# Point mutants of a minibinder against the transcriptional regulator Cbl

Target, HTH-type transcriptional regulator Cbl: MELYQLKTFVAIAKEGSLTRAAERVFTSAPAVSAQLKALEDELGVKLFERTPRGMVPTQAGRSLLEEAERTLASAMRMRSAAEQLRGAAQGVVRFGTVVDPVALRLGEVLVKLAERHPQVTLQLRQGLSFETLAAVQRGELDCAYALSDSEQVEGMELLRLVPVELVVTLPLPLSEAHPGLTLDELTRLPWVGTPPSCILRTHLEKLFAGAGRDYRQGRTADSESAVRSMVASGMGAGLLRLDQAEQGERNGELAIWNGWRSRTWLCWLAAEGRHASAVEAVRSAVLETWT

Starting minibinder, 85 residues: SDEDKIEREFEAIVVGPPRKLKNLFNALLKLNAEYGFPMIQTFARSDNPDDPPGDLRMHIIVTYYQNENPDLYDLVEEIIDRIMN

Predicted starting complex, target first:
């Protein structure tokens, strides 16, 4: 039994046609038919029935299709392992990031890749978490860091790396003017928000809902760094990741309001299933960096 | 108009200790976050036998729109010089 026979079997099952399967595996329809016949003779079962609508798997064919797919996947894992032993991973990985890429340890990932997989190139694209997720789903990115509340996304591999705490920040004059600020009073202050495509906006809406209010769009920042700058300049309260808020507080730019905290997750995500060797190299470097 | 956006590249090869290359990469990421250029491409390689032992070789490609970031080329060069020298 040869791997090319299993590839032919899977191609016929996917296409439902000997002619289309032959195109997929770069051979002739007579050759595909002969390869199928040889496989059926070796296994002692019929895998397909010819119908007016094309090639339809038998019950044995459906059962053995699962085994054929597992066998082909195992052969690909062996090839990937050999590539890793040789350090042969290569190609361009389109990697989406969120606004603060230094906090994401991308420098550490790059150094690991340079040492282990020098032929892998990262193309970096910054975006908001929901926009980045959609870009991976559309195949515009190969993988990404994203902030996500989700535990699973259909069709995606999503790996939670660390929790990310979100806090309310205030301009210093507002904080000093309101030493006992309640949640109700907080939601009546001026606010700097983010677009609806940002995870921070989702959590801002949760904060307002907890006070029995709907968040109404006021000043809108296009990035988390813009939120920090606008809060620091006195334009209003805003949500920031805890690490950004602590840096701003240490720098005397803003104050943290300690009456509310929320959590999201830093995740790595890619399309579900087997990754190209370059994407797998990036995935491994990310996991090593965060574990 | 959007049709007038001109994509430009800054390209350099940088060799140095892992800590300096990490610092350079992080500085360029901070610049990207501040100025919002649409893409940064970074290569890293350490296969040149003439490079000092333990040094890494990084091929840096920064992509930006000229009309949005007319001074970015010079800023990137200044950062490289500051960190690597």
């Amino acid at each position: 039994m040869e791997l090319y026979q299993l590839k032919t079997f899977v191609a016929i099952a996917k296409e439902g046609s000997l002619t289309r399967a032959a195109e997929r595996v770069f051979t002739s329809a007579p050759a595909v038919s002969a390869q199928l016949k040889a496989l059926e003779d070796e296994l002692g079962v019929k895998l397909f029935e010819r119908t007016p609508r094309g090639m339809v798997p038998t019950q044995a064919g459906r059962s053995l299709l699962e085994e054929a797919e597992r066998t082909l996947a195992s052969a690909m894992r062996m090839r990937s392992a050999a590539e890793q032993l040789r350090g042969a991973a290569q190609g361009v990985v389109r990697f989406g990031t969120v606004v603060d890429p230094v906090a994401l340890r991308l420098g550490e990932v790059l150094v690991k890749l340079a040492e282990r997989h020098p032929q892998v190139t990262l193309q970096l694209r910054q975006g908001l978490s929901f926009e980045t997720l959609a870009a991976v789903q559309r195949g515009e990115l190969d993988c990404a860091y994203a902030l996500s509340d989700s535990e699973q996304v259909e069709g995606m591999e999503l790996l939670r790396l660390v929790p990310v705490e979100l806090v309310v920040t205030l301009p210093l004059p507002l904080s000093e003017a309101h030493p006992g600020l309640t949640l109700d009073e907080l939601t009546r202050l001026p606010w700097v928000g983010t677009p609806p495509s940002c995870i921070l906006r989702t959590h801002l809406e949760k904060l307002f809902a907890g006070a029995g209010r709907d968040y109404r769009q006021g000043r809108t920042a296009d990035s988390e760094s813009a939120v920090r700058s606008m809060v620091a300049s006195g334009m209003g309260a805003g949500l920031l990741r805890l690490d950004q808020a602590e840096q701003g507080e240490r720098n005397g730019e803003l104050a943290i309001w300690n009456g509310w905290r929320s959590r999201t997750w830093l995740c790595w995500l890619a399309a579900e299933g087997r990754h190209a060797s370059a994407v797998e190299a990036v995935r491994s470097a990310v996991l090593e960096t965060w574990t | 108009s959007d049709e007038d956006k001109i994509e430009r590249e800054f390209e350099a090869i940088v060799v140095g200790p892992p800590r300096k290359l990490k610092n350079l990469f992080n500085a360029l990421l901070k610049l990207n976050a501040e100025y919002g250029f649409p893409m940064i491409q970074t290569f890293a390689r350490s296969d040149n036998p003439d490079d000092p032992p333990g040094d890494l070789r990084m091929h840096i490609i920064v992509t930006y729109y000229q009309n949005e970031n007319p001074d970015l080329y010079d800023l990137v060069e200044e950062i490289i010089d500051r960190i690597m020298n």

The starting design met the target mainly through its first helix. Binder Phe25 sat against a hydrophobic patch formed by target Leu106, Gly107, Leu110 and Leu124, and binder Lys22 also touched Gly107. Binder Leu29 and Lys30 rested on the target loop at Pro101 and Val102, while binder Asn32 hydrogen-bonded to Gln126 in a target strand. From the binder's strands, Arg45 and Leu56 reached target Pro118 and Ala114, respectively.

All structures and binding effects here were predicted by a model, and experiments might show otherwise. Each mutant was made from and compared with the current lead, initially the starting design.

## 1. L29E

L29E, in the binder's first helix, was predicted to leave binding about the same and was not kept. Like leucine, glutamate lay against target Pro101, and it added a hydrogen bond to target Gln126. The binder shifted, however, and its Lys30 and Asn32 lost packing against target Val102 and Gln126, which may have offset the new bond.

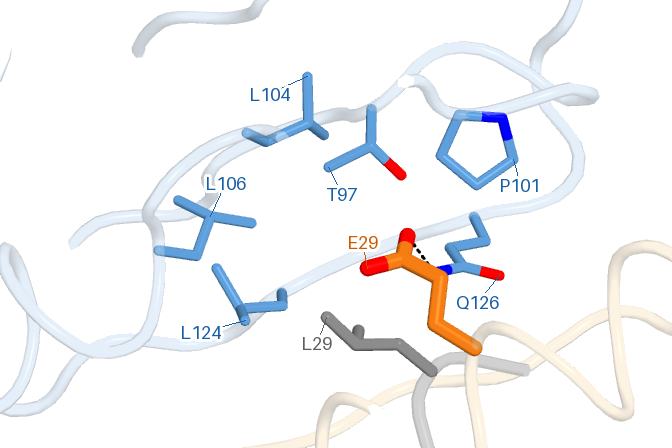
L29E near target Pro101, Leu106 and Gln126, with the old side chain in gray, the new one in orange and target residues in blue. In every panel, a dashed line is a polar contact in that particular model; the description keeps to bonds found in a majority of the models.

## 2. Q41M

Predicted binding was essentially unchanged by Q41M, in the binder's second strand, so the starting design remained the lead. Gln41 had only grazed target Leu122 and Gln123, whereas Met41 formed a backbone hydrogen bond with Leu122 in a shifted pose. In exchange, binder Lys30 and Arg45 came away from target Val102 and Pro118.

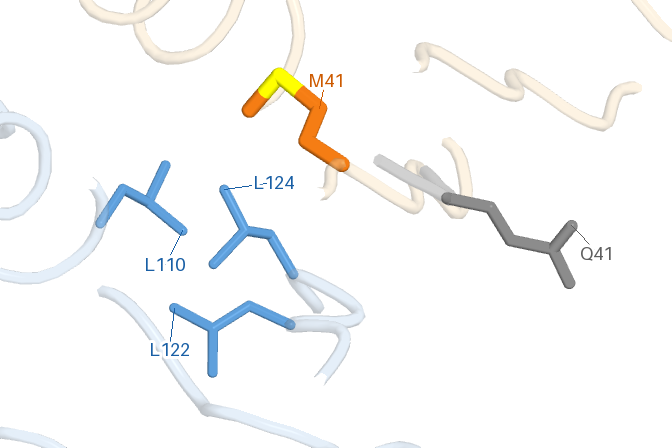
Q41M beside target Leu110, Leu122 and Leu124, with the old binder laid onto the new pose.

## 3. N26Y

The helix mutant N26Y was predicted to bind about as tightly as the current lead and was set aside. Asparagine had made little contact, while the larger tyrosine covered target Pro101, Val102 and Gly107 and hydrogen-bonded to the Gly107 backbone. Binder Lys22 also reached target Glu108, but binder Lys30 and Asn32 lost their packing, suggesting an even trade.

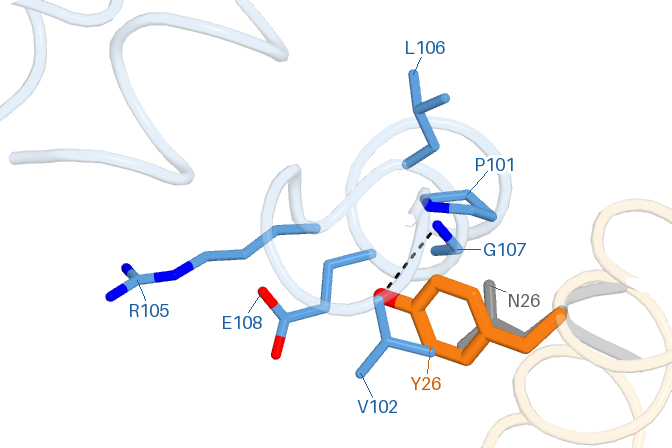
N26Y with target Pro101, Val102, Gly107 and Glu108, the old binder superimposed on the new pose.

## 4. P38E

P38E, in the second strand, was predicted to strengthen binding, and this mutant became the current lead. Pro38 had no steady target contact, and Glu38 only brushed target Gln126 and Leu128. The larger changes lay elsewhere. As the pose shifted, binder Met39 gained packing and a backbone hydrogen bond with target Gln126, and binder Phe43 settled against target Leu124. Binder Asn32 let go of Gln126, and Lys30 of target Val102.

Proline restricts the backbone and lacks an amide hydrogen, so its removal may have helped the binder's strand pair with the target's.

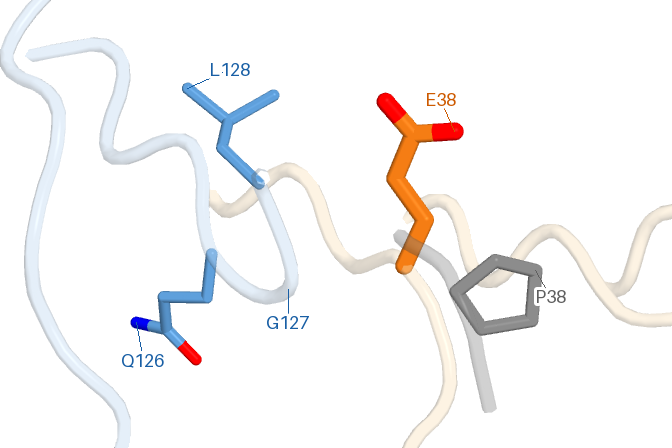
P38E near target Gln126, Gly127 and Leu128, with the old binder laid onto the new pose.

## 5. F43L

The second-strand mutant F43L was predicted to bind more weakly and was dropped. Phe43 had contacted target Leu110 and Leu124 while its backbone bonded to target Leu122. Leucine kept Leu110 and reached target Ala114, but gave up the rest. The binder moved, separating its Met39 from target Gln126 and its Ala44 from target Thr121. The aromatic ring probably helped hold the strands in alignment.

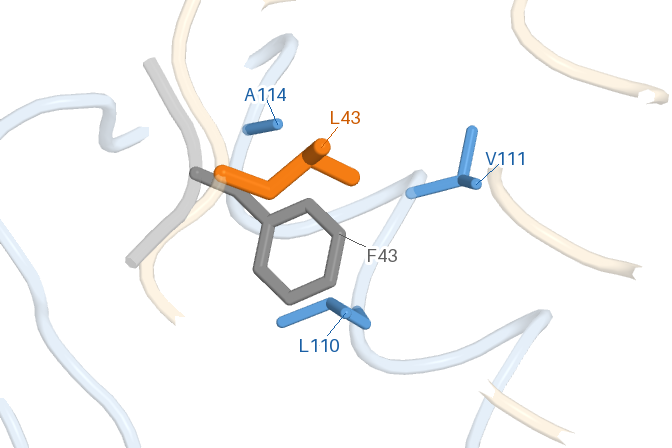
F43L with target Leu110, Val111 and Ala114, the old binder overlaid on the new pose.

## 6. T42Q

Weaker binding was predicted for T42Q, on the same strand, and the lead was retained. Thr42 had rested against target Gln123. The mutant could not be placed reliably, so its contacts were unknown. Threonine's branched side chain favors strand conformations, an advantage that the longer, more flexible glutamine may have lacked.

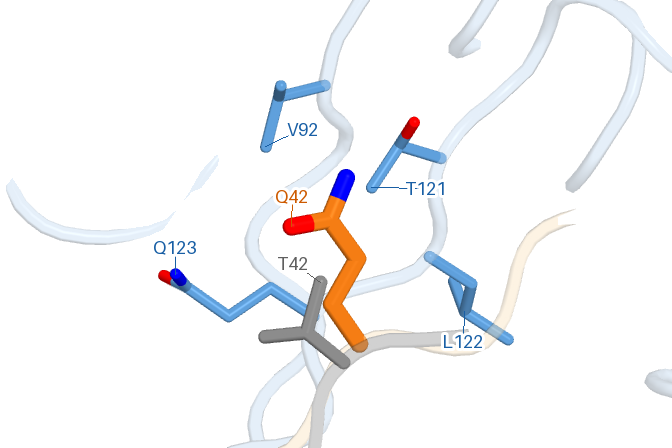
T42Q laid onto the earlier design's pose, near target Thr121, Leu122 and Gln123.

## 7. Q41M

Q41M, now combined with P38E, made no appreciable difference to predicted binding and was not carried forward. Glutamine and methionine formed the same backbone hydrogen bond with target Leu124. A contact made through the main chain would explain why either side chain served.

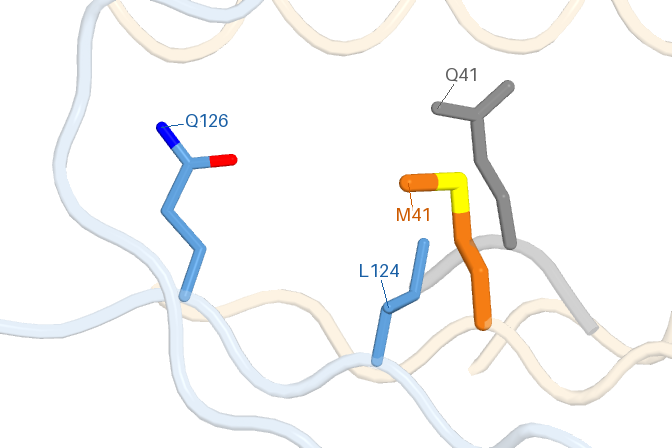
Q41M beside target Leu124 and Gln126.

## 8. I40Q

I40Q, in the second strand, was predicted to weaken binding and was discarded. Ile40 had lain against target Gln123 and Arg125, whereas glutamine only skimmed Gln123 and Leu124. Binder Ala44 also lost contact with target Thr121. Although Gln123 and Arg125 have polar tips, their carbon stems offer a nonpolar surface, which isoleucine probably fitted better.

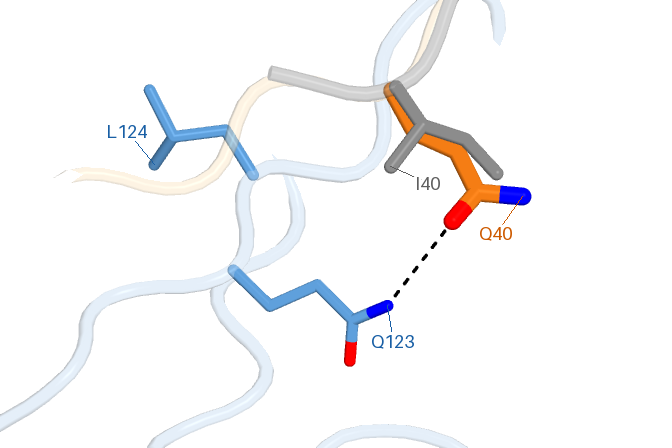
I40Q near target Gln123 and Leu124, with the old binder laid onto the new pose.

## 9. G36A

G36A, in the loop before the second strand, was predicted to weaken binding greatly, leaving the lead unchanged. Gly36 had made only marginal contact with target Ser225, and the mutant yielded no dependable pose, so contacts did not explain the loss. The loop may need a backbone conformation, or a close fit, that only glycine readily allows.

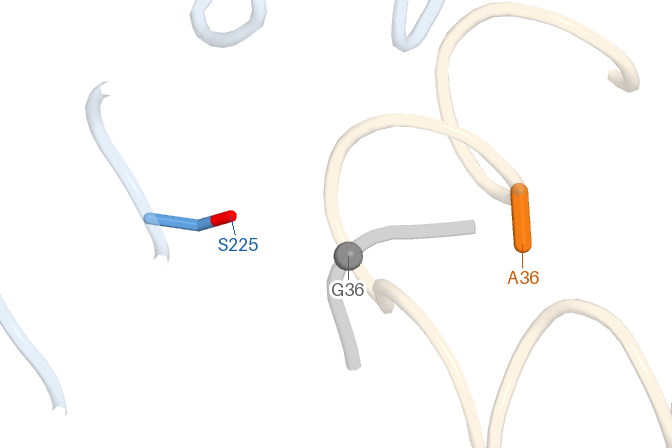
G36A laid onto the earlier design's pose, beside target Ser225.

## 10. R45W

The R45W mutant, altered in the second strand, was predicted to bind more weakly and was not kept. Tryptophan preserved arginine's hydrogen bond to the target Ala114 backbone and exchanged packing against target Pro118 for Ala73, Met76, Arg77, Ala114 and Glu115. In the shifted pose, binder Arg19 formed a salt bridge with target Glu69, and binder Thr42 touched target Thr121.

However, binder Met39 and Phe43 lost their backbone bonds to target Gln126 and Leu122. The added contacts apparently could not compensate for poorer strand pairing.

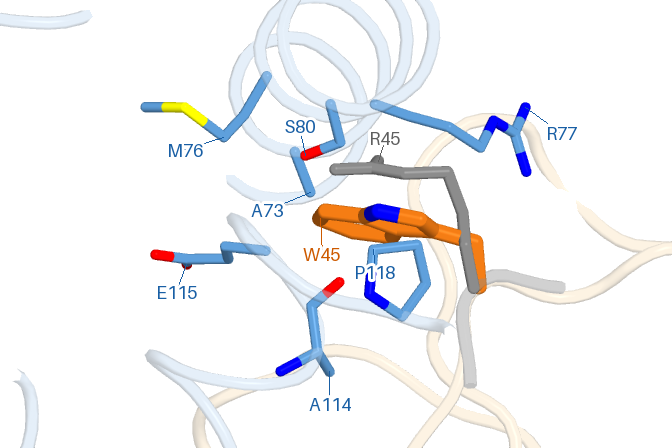
R45W among target Ala73, Met76, Arg77, Ala114, Glu115 and Pro118, with the old binder laid onto the new pose.

## 11. I40D

Binding was predicted to weaken with the strand mutation I40D, which was rejected. No trustworthy pose showed what became of isoleucine's contacts with target Gln123 and Arg125. Aspartate might seem a natural partner for arginine, but it offers little nonpolar surface and is a poor strand former, and either could have mattered.

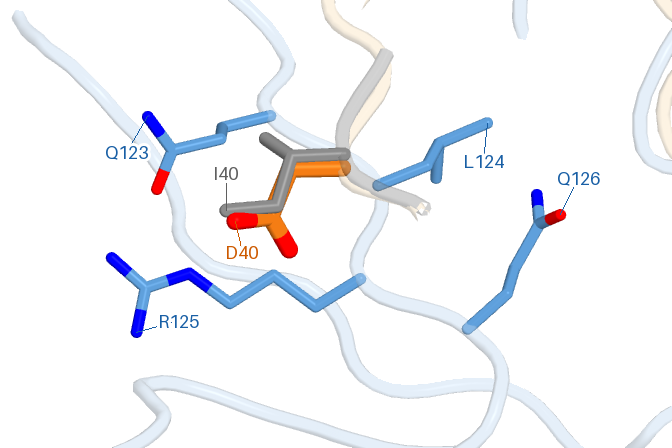
I40D laid onto the earlier design's pose, alongside target Gln123, Leu124, Arg125 and Gln126.

## 12. G36T

The loop mutation G36T was predicted to weaken binding and was not adopted. As with alanine, the placement of the mutant was uncertain. Since glycine had scarcely contacted target Ser225, the result again suggested a need for flexibility or minimal bulk.

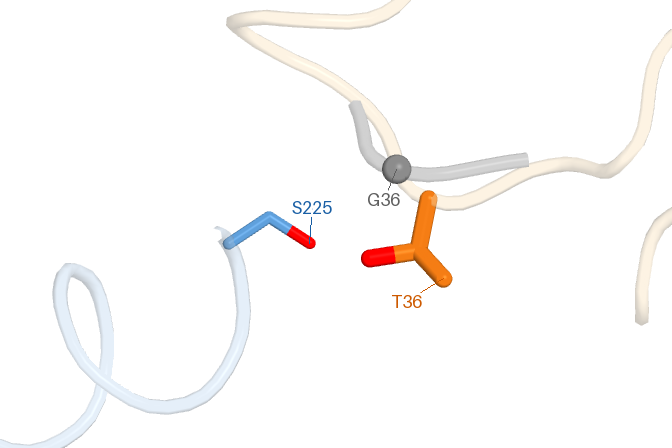
G36T near target Ser225, with the mutant laid onto the earlier design's pose.

## 13. F25L

F25L, in the first helix, was predicted to strengthen binding greatly and joined P38E in the current lead. Leucine contacted target Leu106 and Leu124, just as phenylalanine had. Binder Pro18 gained contact with target Ala114, while binder Met39 lost its packing against target Gln126. These modest changes did not explain the size of the gain, though a smaller hydrophobic residue may have let the helix sit more snugly.

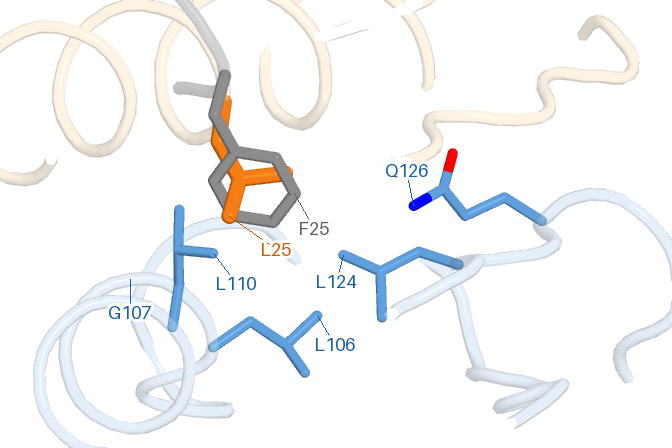
F25L with target Leu106, Gly107, Leu110 and Leu124.

## 14. L25V

Shortening the same residue with L25V was predicted to weaken binding, so Leu25 stayed. Valine lost leucine's packing against target Leu106 and Leu124 and made only glancing contact with Leu106, Gly107 and Leu110. Binder Leu29 reached target Leu106, and binder Gln41 gained a hydrogen bond to target Gln126, but valine was probably too short to fill the hydrophobic patch.

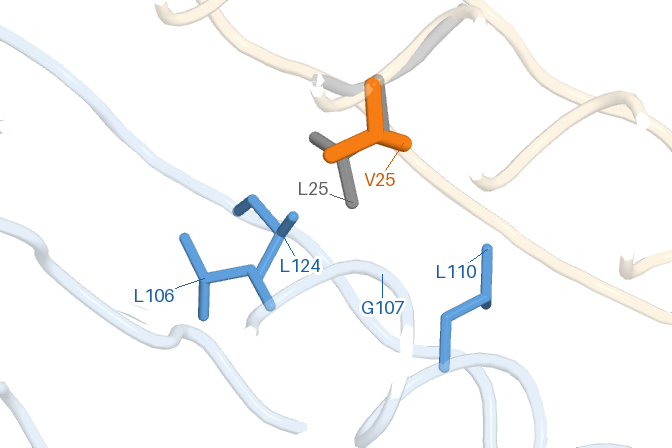
L25V facing target Leu106, Gly107, Leu110 and Leu124, with the old binder laid onto the new pose.

## 15. N26D

The helix mutant N26D was predicted to bind more tightly and became the current lead. Asparagine had lightly touched target Pro101 and Gly107, whereas aspartate rested against target Val102. Binder Leu29 moved from target Pro101 to Asp100 and Leu106, and binder Ala33 took up Pro101. No salt bridge appeared, so the benefit may have come from better seating of the helix along the target loop.

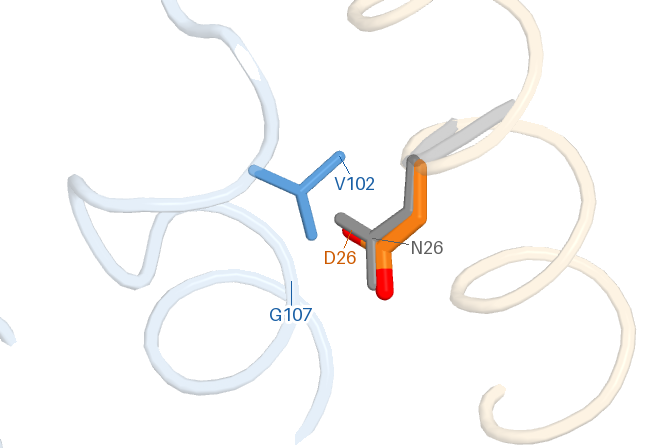
N26D near target Val102 and Gly107, the old binder superimposed on the new pose.

## 16. I40Y

Much weaker binding was predicted for I40Y, in the second strand, and it was not kept. Tyrosine retained isoleucine's contact with target Arg125 but lost Gln123. Binder Asp26 and Leu29 also parted from target Val102 and Asp100. A potentially repulsive approach of binder Glu34 to target Glu253 disappeared, evidently without compensating. The bulky ring may have fitted the target strand poorly and disturbed the helix as well.

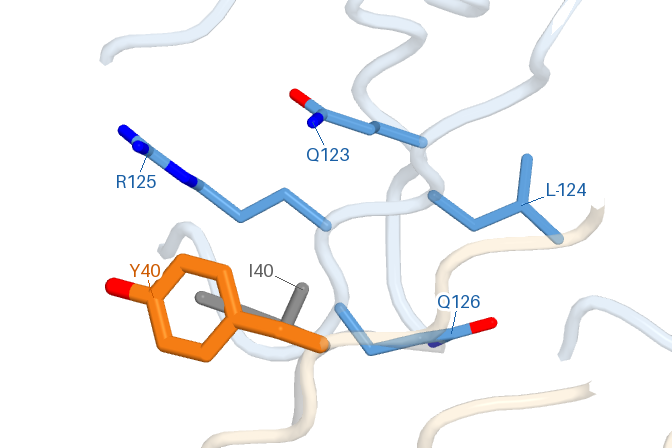
I40Y beside target Gln123, Leu124, Arg125 and Gln126.

## The best design

The best design carried F25L, N26D and P38E. It was predicted to bind far more tightly than the starting design, through a confidently modelled interface.

Final sequence: SDEDKIEREFEAIVVGPPRKLKNLLDALLKLNAEYGFEMIQTFARSDNPDDPPGDLRMHIIVTYYQNENPDLYDLVEEIIDRIMN

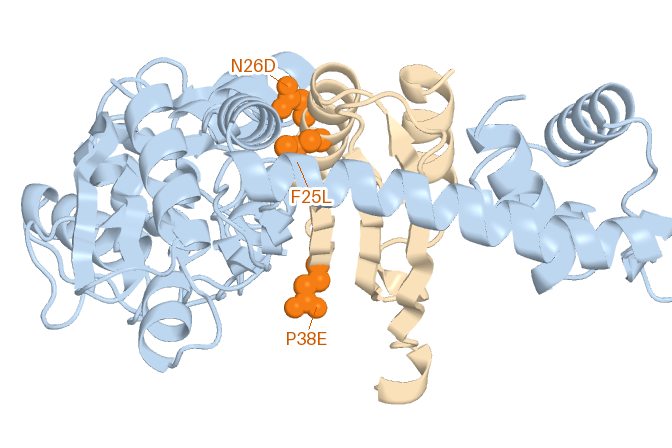
The final complex, with the target in pale blue, the binder in pale orange and the side chains of F25L, N26D and P38E as orange spheres.

## What the target wants from a binder

The predictions favored a binder strand paired with the target's, joining the backbones of binder Met39, Gln41 and Phe43 to target Gln126, Leu124 and Leu122, respectively. On the binder, they preferred branched Ile40 and Thr42, aromatic Phe43 against the target's leucines, glutamate over proline at 38, and glycine at 36. Position 41 accepted glutamine or methionine. In the helix, they favored a medium-sized hydrophobic leucine at 25 and aspartate at 26, with Leu29 and Ala33 along the target loop.

They argued against replacing binder Gly36, putting polar, acidic or bulky aromatic residues at 40, using glutamine at 42 or leucine at 43, and going larger or smaller than leucine at 25. Extra contact that came at the expense of strand pairing, as with tryptophan at 45, was also disfavored.